Biochemist: This site mixes exposed hydrophobic side chains with acidic and basic ones, so a binder has to cover greasy surface without stranding charges. The target is the SynChlorMet cassette protein ScmC from Eubacterium, and the binder is a 77-residue minibinder.

Target sequence: MKVYKFGDIPVGVETRGVYFNDNCINYLAEKAKPEFVIKATDKDLEFEQMQSEDDQTYPKSYLEFIALYRKFCEKAIDYGVILVHGSVLEIDGKAYMFSAPSGTGKSTHAKLWRDCFGDRVTMINDDKPLIKFREDGIYAYGTPWDGKHHLSTNMKAKLAGICFLHQAKENHIEKATKENAVKHLMNQVYRPRDIMAMSKTLEYVDKIVNEIPIYEMGCNISKEAAAVAYDAMKDGTL

Starting binder: MSKALELFKLLKEFAKELEEALKKGLDIEEFLEKFEKFLEIFASSDDDDDEYIKVAKDFRQMLYEKLKENVKKKKKK

The two are predicted to dock like this:
Amino acid sequence: MKVYKFGDIPVGVETRGVYFNDNCINYLAEKAKPEFVIKATDKDLEFEQMQSEDDQTYPKSYLEFIALYRKFCEKAIDYGVILVHGSVLEIDGKAYMFSAPSGTGKSTHAKLWRDCFGDRVTMINDDKPLIKFREDGIYAYGTPWDGKHHLSTNMKAKLAGICFLHQAKENHIEKATKENAVKHLMNQVYRPRDIMAMSKTLEYVDKIVNEIPIYEMGCNISKEAAAVAYDAMKDGTL
Amino acid sequence: MSKALELFKLLKEFAKELEEALKKGLDIEEFLEKFEKFLEIFASSDDDDDEYIKVAKDFRQMLYEKLKENVKKKKKK
Repeated sequence: MKVYKFGDIPVGVETRGVYFNDNCINYLAEKAKPEFVIKATDKDLEFEQMQSEDDQTYPKSYLEFIALYRKFCEKAIDYGVILVHGSVLEIDGKAYMFSAPSGTGKSTHAKLWRDCFGDRVTMINDDKPLIKFREDGIYAYGTPWDGKHHLSTNMKAKLAGICFLHQAKENHIEKATKENAVKHLMNQVYRPRDIMAMSKTLEYVDKIVNEIPIYEMGCNISKEAAAVAYDAMKDGTL
Repeated sequence: MSKALELFKLLKEFAKELEEALKKGLDIEEFLEKFEKFLEIFASSDDDDDEYIKVAKDFRQMLYEKLKENVKKKKKK
């Protein structure tokens, strides 16, 4: 068993091999006392394989890696931490999150920010970041579950806004209606299996929608998309 | 207020009330009955593409499983 820290939560992890430990090395917290311990069973691995939408059979080591994150996310809700699927980047101490259904271009948009703003941009996480409710605000955290390009940093930053993307010919960003913000967020948040955790998740979604500026953006693949998004989101004005 | 946003707010309120009742060890059978009536009002059509309806159906299943646990605890005691 080794102890890791995700979303500032120390967790003990029992693994079958080294794949998890190698991917999570930057989050190792050897001296921390774990809040809880997680382990993936054969049934957990079977469940993760069944969630696959393609015909591919995944290695057990990969299935363990994603199963352990599901188990962590289920428990993390009790600590004010939720998973929201998205790409998170940081400029000048603020986090900017982009989310969309799989294959819609959130990682492509995040790359446009890196292309547009260069070294000013730090990638916090490109797939499965954590969102934590703290006394001084709502923060986004990097994790090792960071997508196929492995773009993440073990850091946190205060969340300035969340933008839900769709493809469009012309770049256009606007404030989301409260209804659409809740709909989009519920579609991208980890929904737990425990009813008490689900109750808390609903409260957290409501809190995000009321405290964080939420945007909708039709975007293309030009650098202009990054400039349009940043100009709208940096001040919270539209 | 849109129907979807109203459903979300009512689901959130129901979940909080249920959470408090479970902490007090209260019987949850009537909560399931209230939720079925709630679901009938908002999910009379078979619109499975509505994200809010899918969430409400998942919540119903969680309620049912929790009720089974409470019945087992009462029989054991």

Structural biologist: The structures and binding effects are all computed and would need experimental confirmation. Residues numbered 178 and above are the target's; the others I mention are the binder's. Each trial modifies the best design so far, the incumbent, and is judged against it.

Biochemist: Which better describes the F8W variant, a stronger binder than the start or a weaker one?

Structural biologist: A much stronger one, as predicted, and it becomes the incumbent. In helix 1, F8 lies against V182, M186, L202, V205 and D206. Tryptophan keeps the hydrophobic partners and hydrogen-bonds to D206. Its indole NH, a donor that phenylalanine lacks, probably suits this greasy patch with an acidic rim.

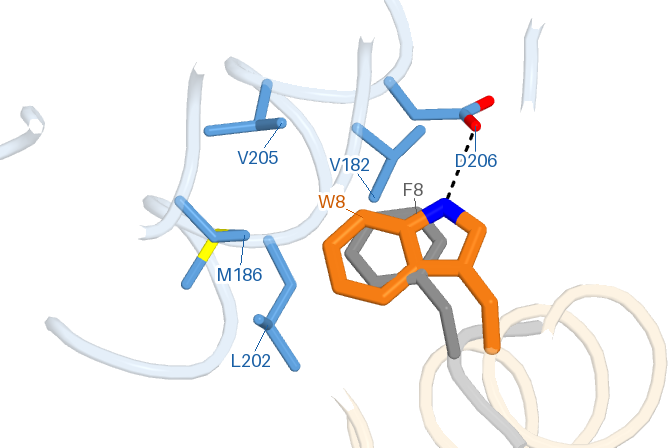
F8W, with the old side chain gray, the new one orange, and target residues V182, M186, L202, V205 and D206 blue. Each close-up shows one of several predicted models, with close polar atoms joined by dashes; a bond that most other predictions lack is treated as absent in the text.

Biochemist: Is binding better after E19V, or not?

Structural biologist: It's predicted to be worse. Both residues touch M196 from helix 1, and valine removes a negative charge near E203. That ought to help, so the contacts don't explain the loss.

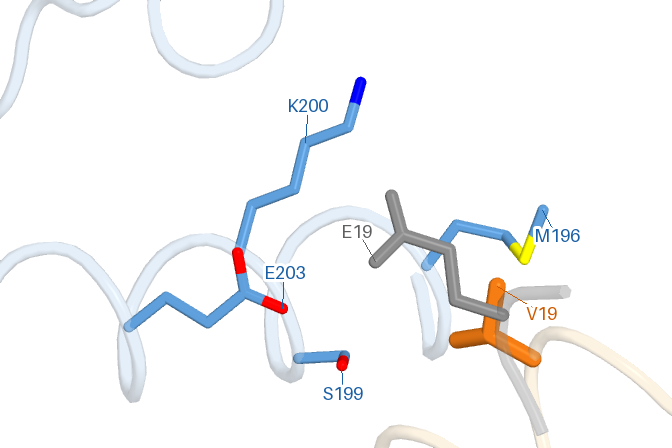
E19V beside target residues M196, S199, K200 and E203.

Biochemist: Good or bad for binding: L22V?

Structural biologist: Neither; modelled binding is about the same, so leucine stays. The shorter valine still reaches M196 from helix 1, which apparently suffices.

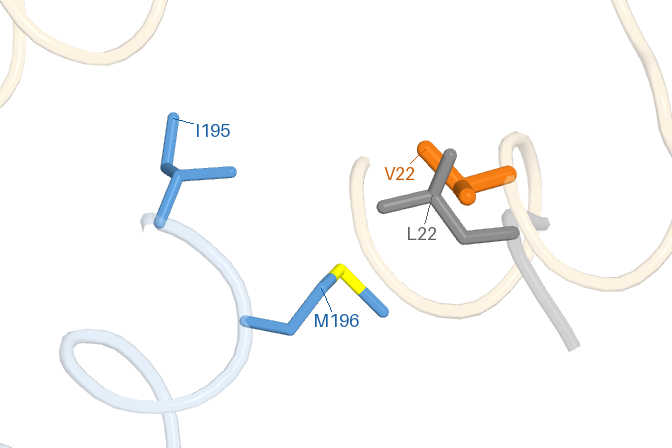
L22V with target residues I195 and M196.

Biochemist: If L22V+D58G were made, would it lose grip?

Structural biologist: Yes, its grip is expected to loosen greatly. V22 still meets M196, but glycine removes the salt bridge from D58, in helix 3, to R191, and neighbouring contacts shift. Since L22V alone is neutral, D58G is the likely cause, perhaps also because glycine destabilizes helices.

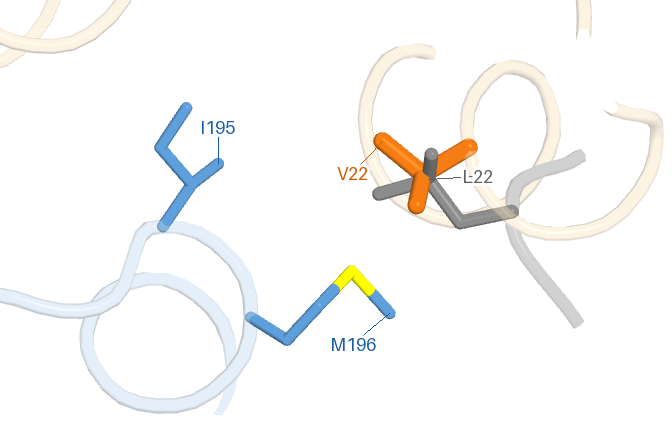
The L22V substitution of this pair, near target residues I195 and M196.

Biochemist: What is your verdict on A15Y: a help, a hindrance or neither?

Structural biologist: A large predicted hindrance. A15, in helix 1, sits against S199 and makes a backbone hydrogen bond to it. Tyrosine reaches M198 and L202 too, but that bond disappears, L11 leaves L202, and F59 leaves I195. The ring may be too bulky for so close an approach.

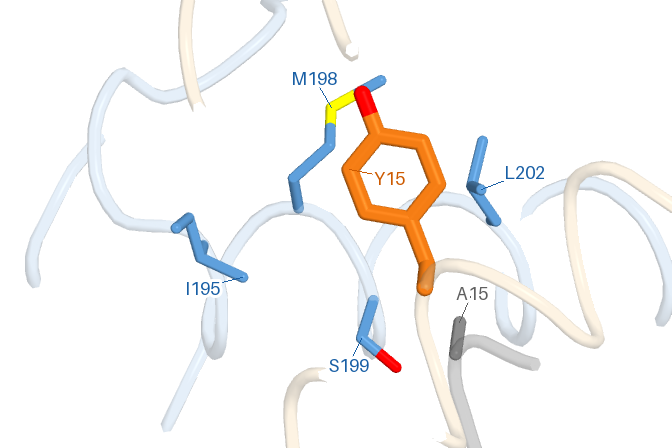
A15Y among target residues I195, M198, S199 and L202.

Biochemist: Does E19D+D58G bring stronger binding than the incumbent's?

Structural biologist: No, computed binding weakens. D19 keeps the M196 contact without crowding E203's charge, while G58 again gives up the R191 bridge. That loss plausibly contributes, though this trial cannot separate the substitutions.

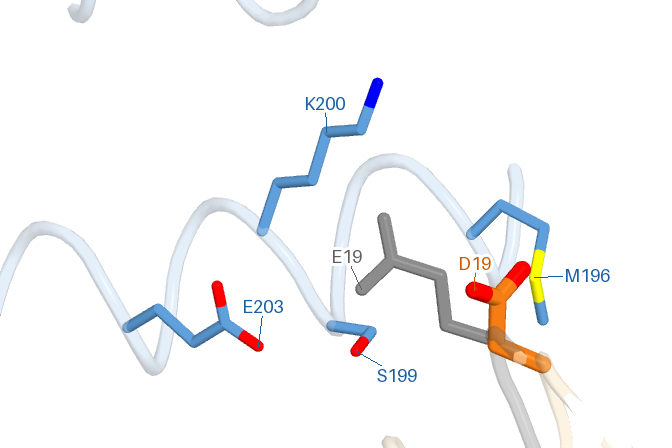
E19D with target residues M196, S199, K200 and E203.

Biochemist: Is the K23E variant a stronger binder or a weaker one?

Structural biologist: Stronger in the prediction, so K23E joins F8W in the incumbent. K23, in helix 1, only grazes M196, whereas glutamate settles against it. No new salt bridge to the target appears, so closer packing may account for the gain.

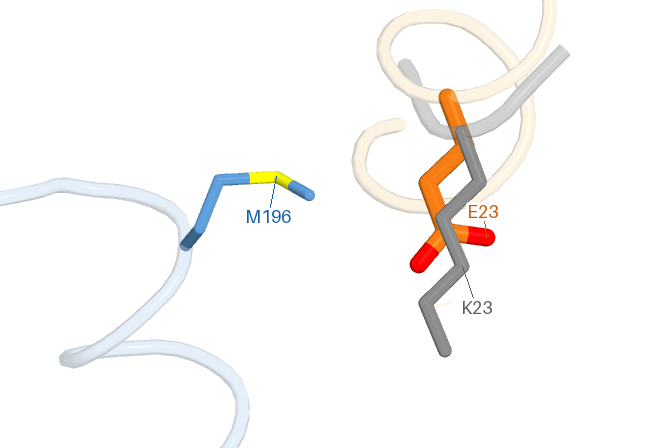
K23E next to target residue M196.

Biochemist: Does binding improve after L5V, or not?

Structural biologist: No, it's predicted to be far worse. L5, early in helix 1, rests on K178 and E179, whose side chains offer hydrocarbon stems despite their charged tips. Valine reaches only E179, and the binder's E51 loses its hydrogen bond to N187. Leucine's length seems to matter.

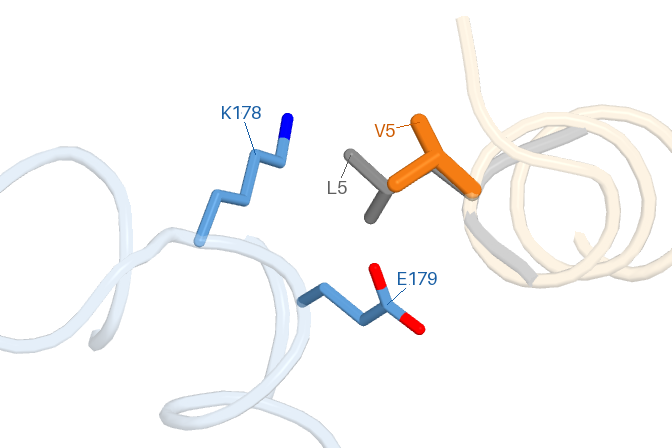
L5V with target residues K178 and E179.

Biochemist: Is L22T good or bad for binding?

Structural biologist: Bad, as modelled. Threonine hardly reaches M196, and E23 also loses its hold on that methionine. Similarly sized valine is tolerated, which points to the polar hydroxyl as the trouble.

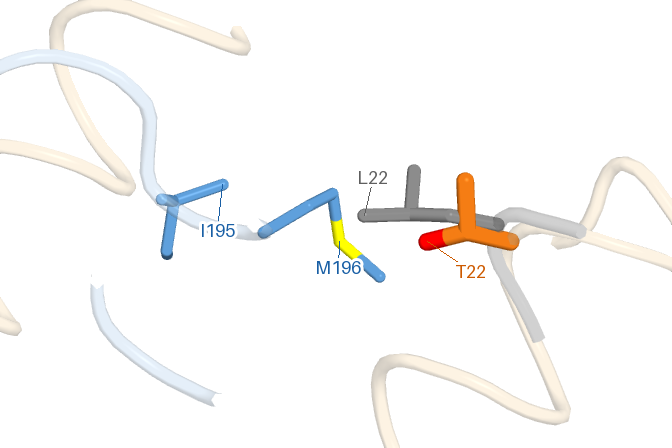
L22T beside target residues I195 and M196.

Biochemist: Would a W8Q+E51T variant lose grip on the target?

Structural biologist: Yes, its predicted grip loosens sharply. The pair removes the indole along with a helix 3 glutamate that touches K183, hydrogen-bonds to N187 and pairs with R191. No reliable bound arrangement emerges, so I can neither describe new contacts nor divide the blame.

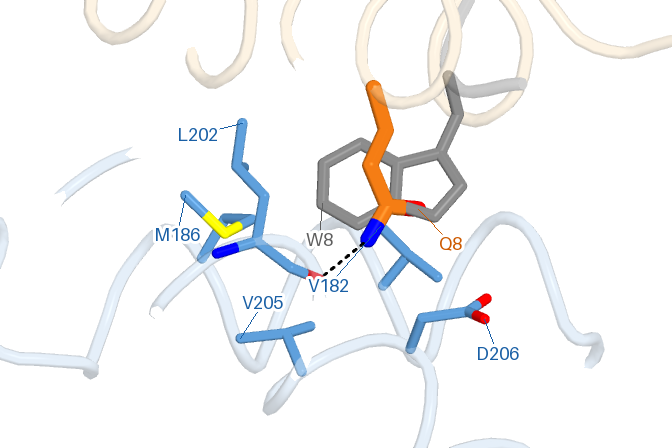
W8Q with target residues V182, M186, L202, V205 and D206.

Biochemist: Is W8T+K12F a help, a hindrance or neither?

Structural biologist: A major hindrance, by prediction. In the incumbent, W8 covers the hydrophobic patch and hydrogen-bonds to D206, while K12, one turn along, forms a salt bridge with the same aspartate. Losing both may unseat helix 1, but the variant's placement is too uncertain to tell.

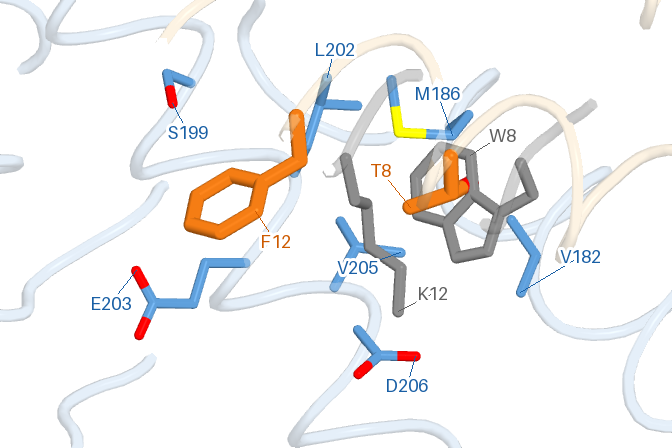
W8T+K12F with target residues including V182, M186, L202 and D206.

Biochemist: Does L5A give stronger binding than the incumbent?

Structural biologist: No, modelled binding weakens greatly. Leucine's contacts with K178 and E179 vanish, and alanine makes no lasting replacement. As with valine, the side chain appears too short.

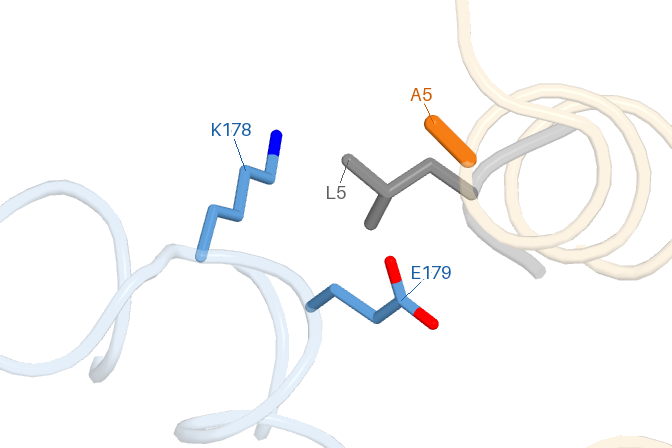
L5A near target residues K178 and E179.

Biochemist: Which describes K12Y+D58E, stronger or weaker?

Structural biologist: Far weaker, the prediction says. The pair alters two salt-bridging residues, K12 facing D206 and D58 facing R191. Tyrosine lacks the charge, while glutamate keeps it on a longer arm. The complex cannot be modelled with confidence, and neither substitution can be singled out.

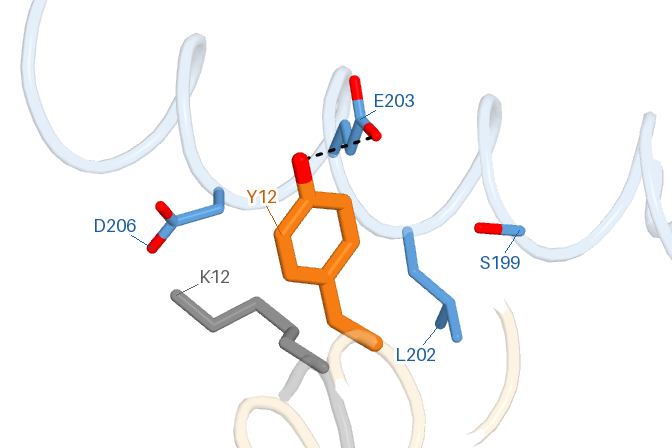
K12Y with target residues S199, L202, E203 and D206.

Biochemist: Is binding better after K16L?

Structural biologist: No, it's computed to be much worse. K16, in helix 1, forms a salt bridge with E203, whereas leucine merely brushes S199 and E203. The E23 contact with M196 and the E51 hydrogen bond to N187 also go. This position seems to need a positive charge.

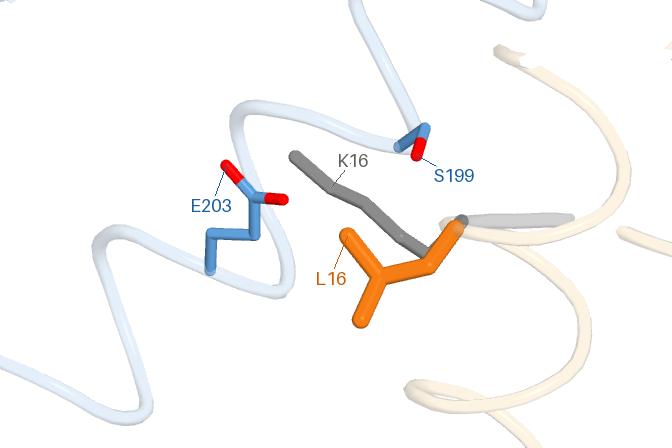
K16L beside target residues S199 and E203.

Biochemist: Good or bad: L5R?

Structural biologist: Very bad for predicted binding. Arginine loses K178 and only skims E179, and E23 slips off M196. Length alone seems insufficient, even with an acid nearby; leucine probably supplies both reach and a nonpolar surface.

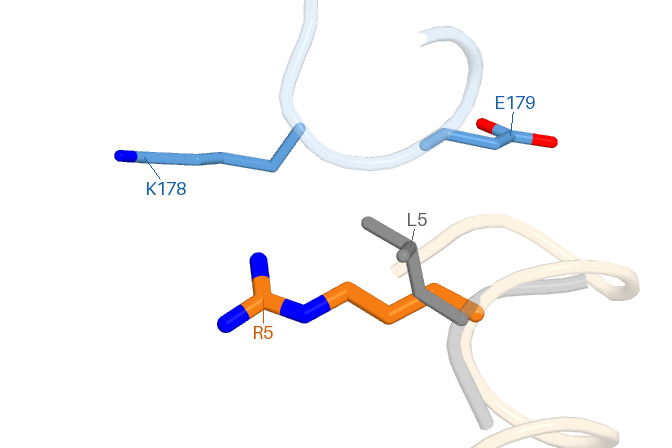
L5R with target residues K178 and E179.

Biochemist: If K16R+E19R were made, would it lose grip?

Structural biologist: No, its grip is expected to tighten, and both substitutions are kept. R16 preserves the bridge to E203. In the incumbent, E19 touches M196 and hydrogen-bonds to S199 but puts like charge near E203. R19 keeps those contacts, lies along S199 and K200, and bridges to E203, while the binder's M62 picks up R193. Turning repulsion into attraction is a plausible reason, although neither substitution is tested alone.

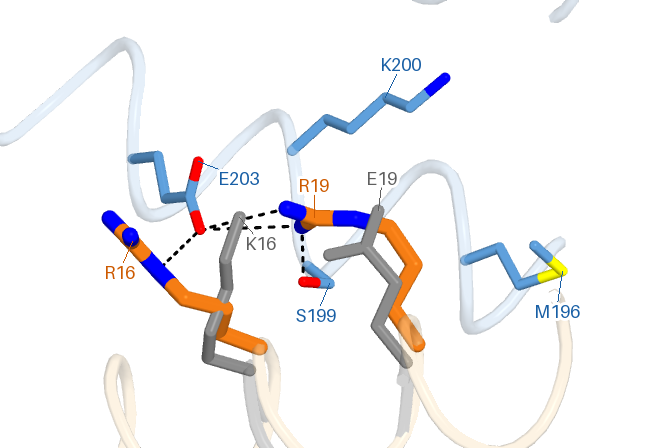
K16R+E19R with target residues M196, S199, K200 and E203.

Biochemist: Which design is best overall?

Structural biologist: F8W+K16R+E19R+K23E, which is predicted to bind far better than the start, with a confidently modelled interface.

Final binder: MSKALELWKLLKEFARELREALEKGLDIEEFLEKFEKFLEIFASSDDDDDEYIKVAKDFRQMLYEKLKENVKKKKKK

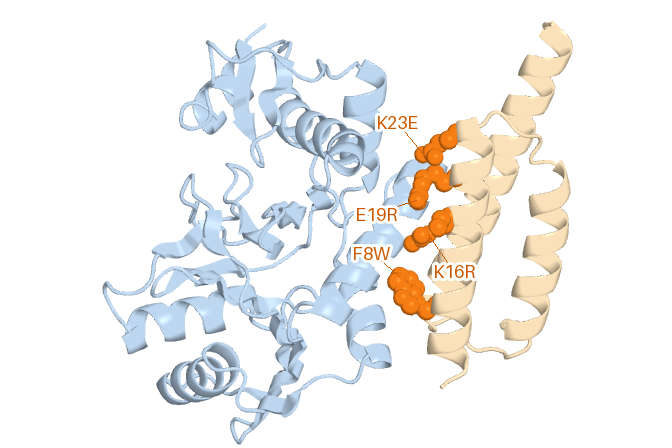
The whole final complex, with the target pale blue, the binder pale orange, and the side chains from F8W+K16R+E19R+K23E as orange spheres.

Biochemist: So what does this target want from a binder?

Structural biologist: Along helix 1, the predictions favor tryptophan at 8, covering V182, M186, L202 and V205 while bonding to D206, and leucine at 5 against K178 and E179. They favor a small residue at 15 beside S199, and positive charges at 12, 16 and 19 facing D206 and E203, though the evidence at 12 and 19 comes from paired substitutions. Near M196, they prefer leucine or valine at 22 and glutamate over lysine at 23.

On helix 3, the favored design keeps E51 and D58 paired with R191. Y52 and V55 cover V182 and M186, and F59, M62 and L63 gather around I195, although no trial varies those five. The predictions argue against shortening or charging position 5, adding bulk at 15, putting threonine at 22, and giving up the indole or the salt bridges.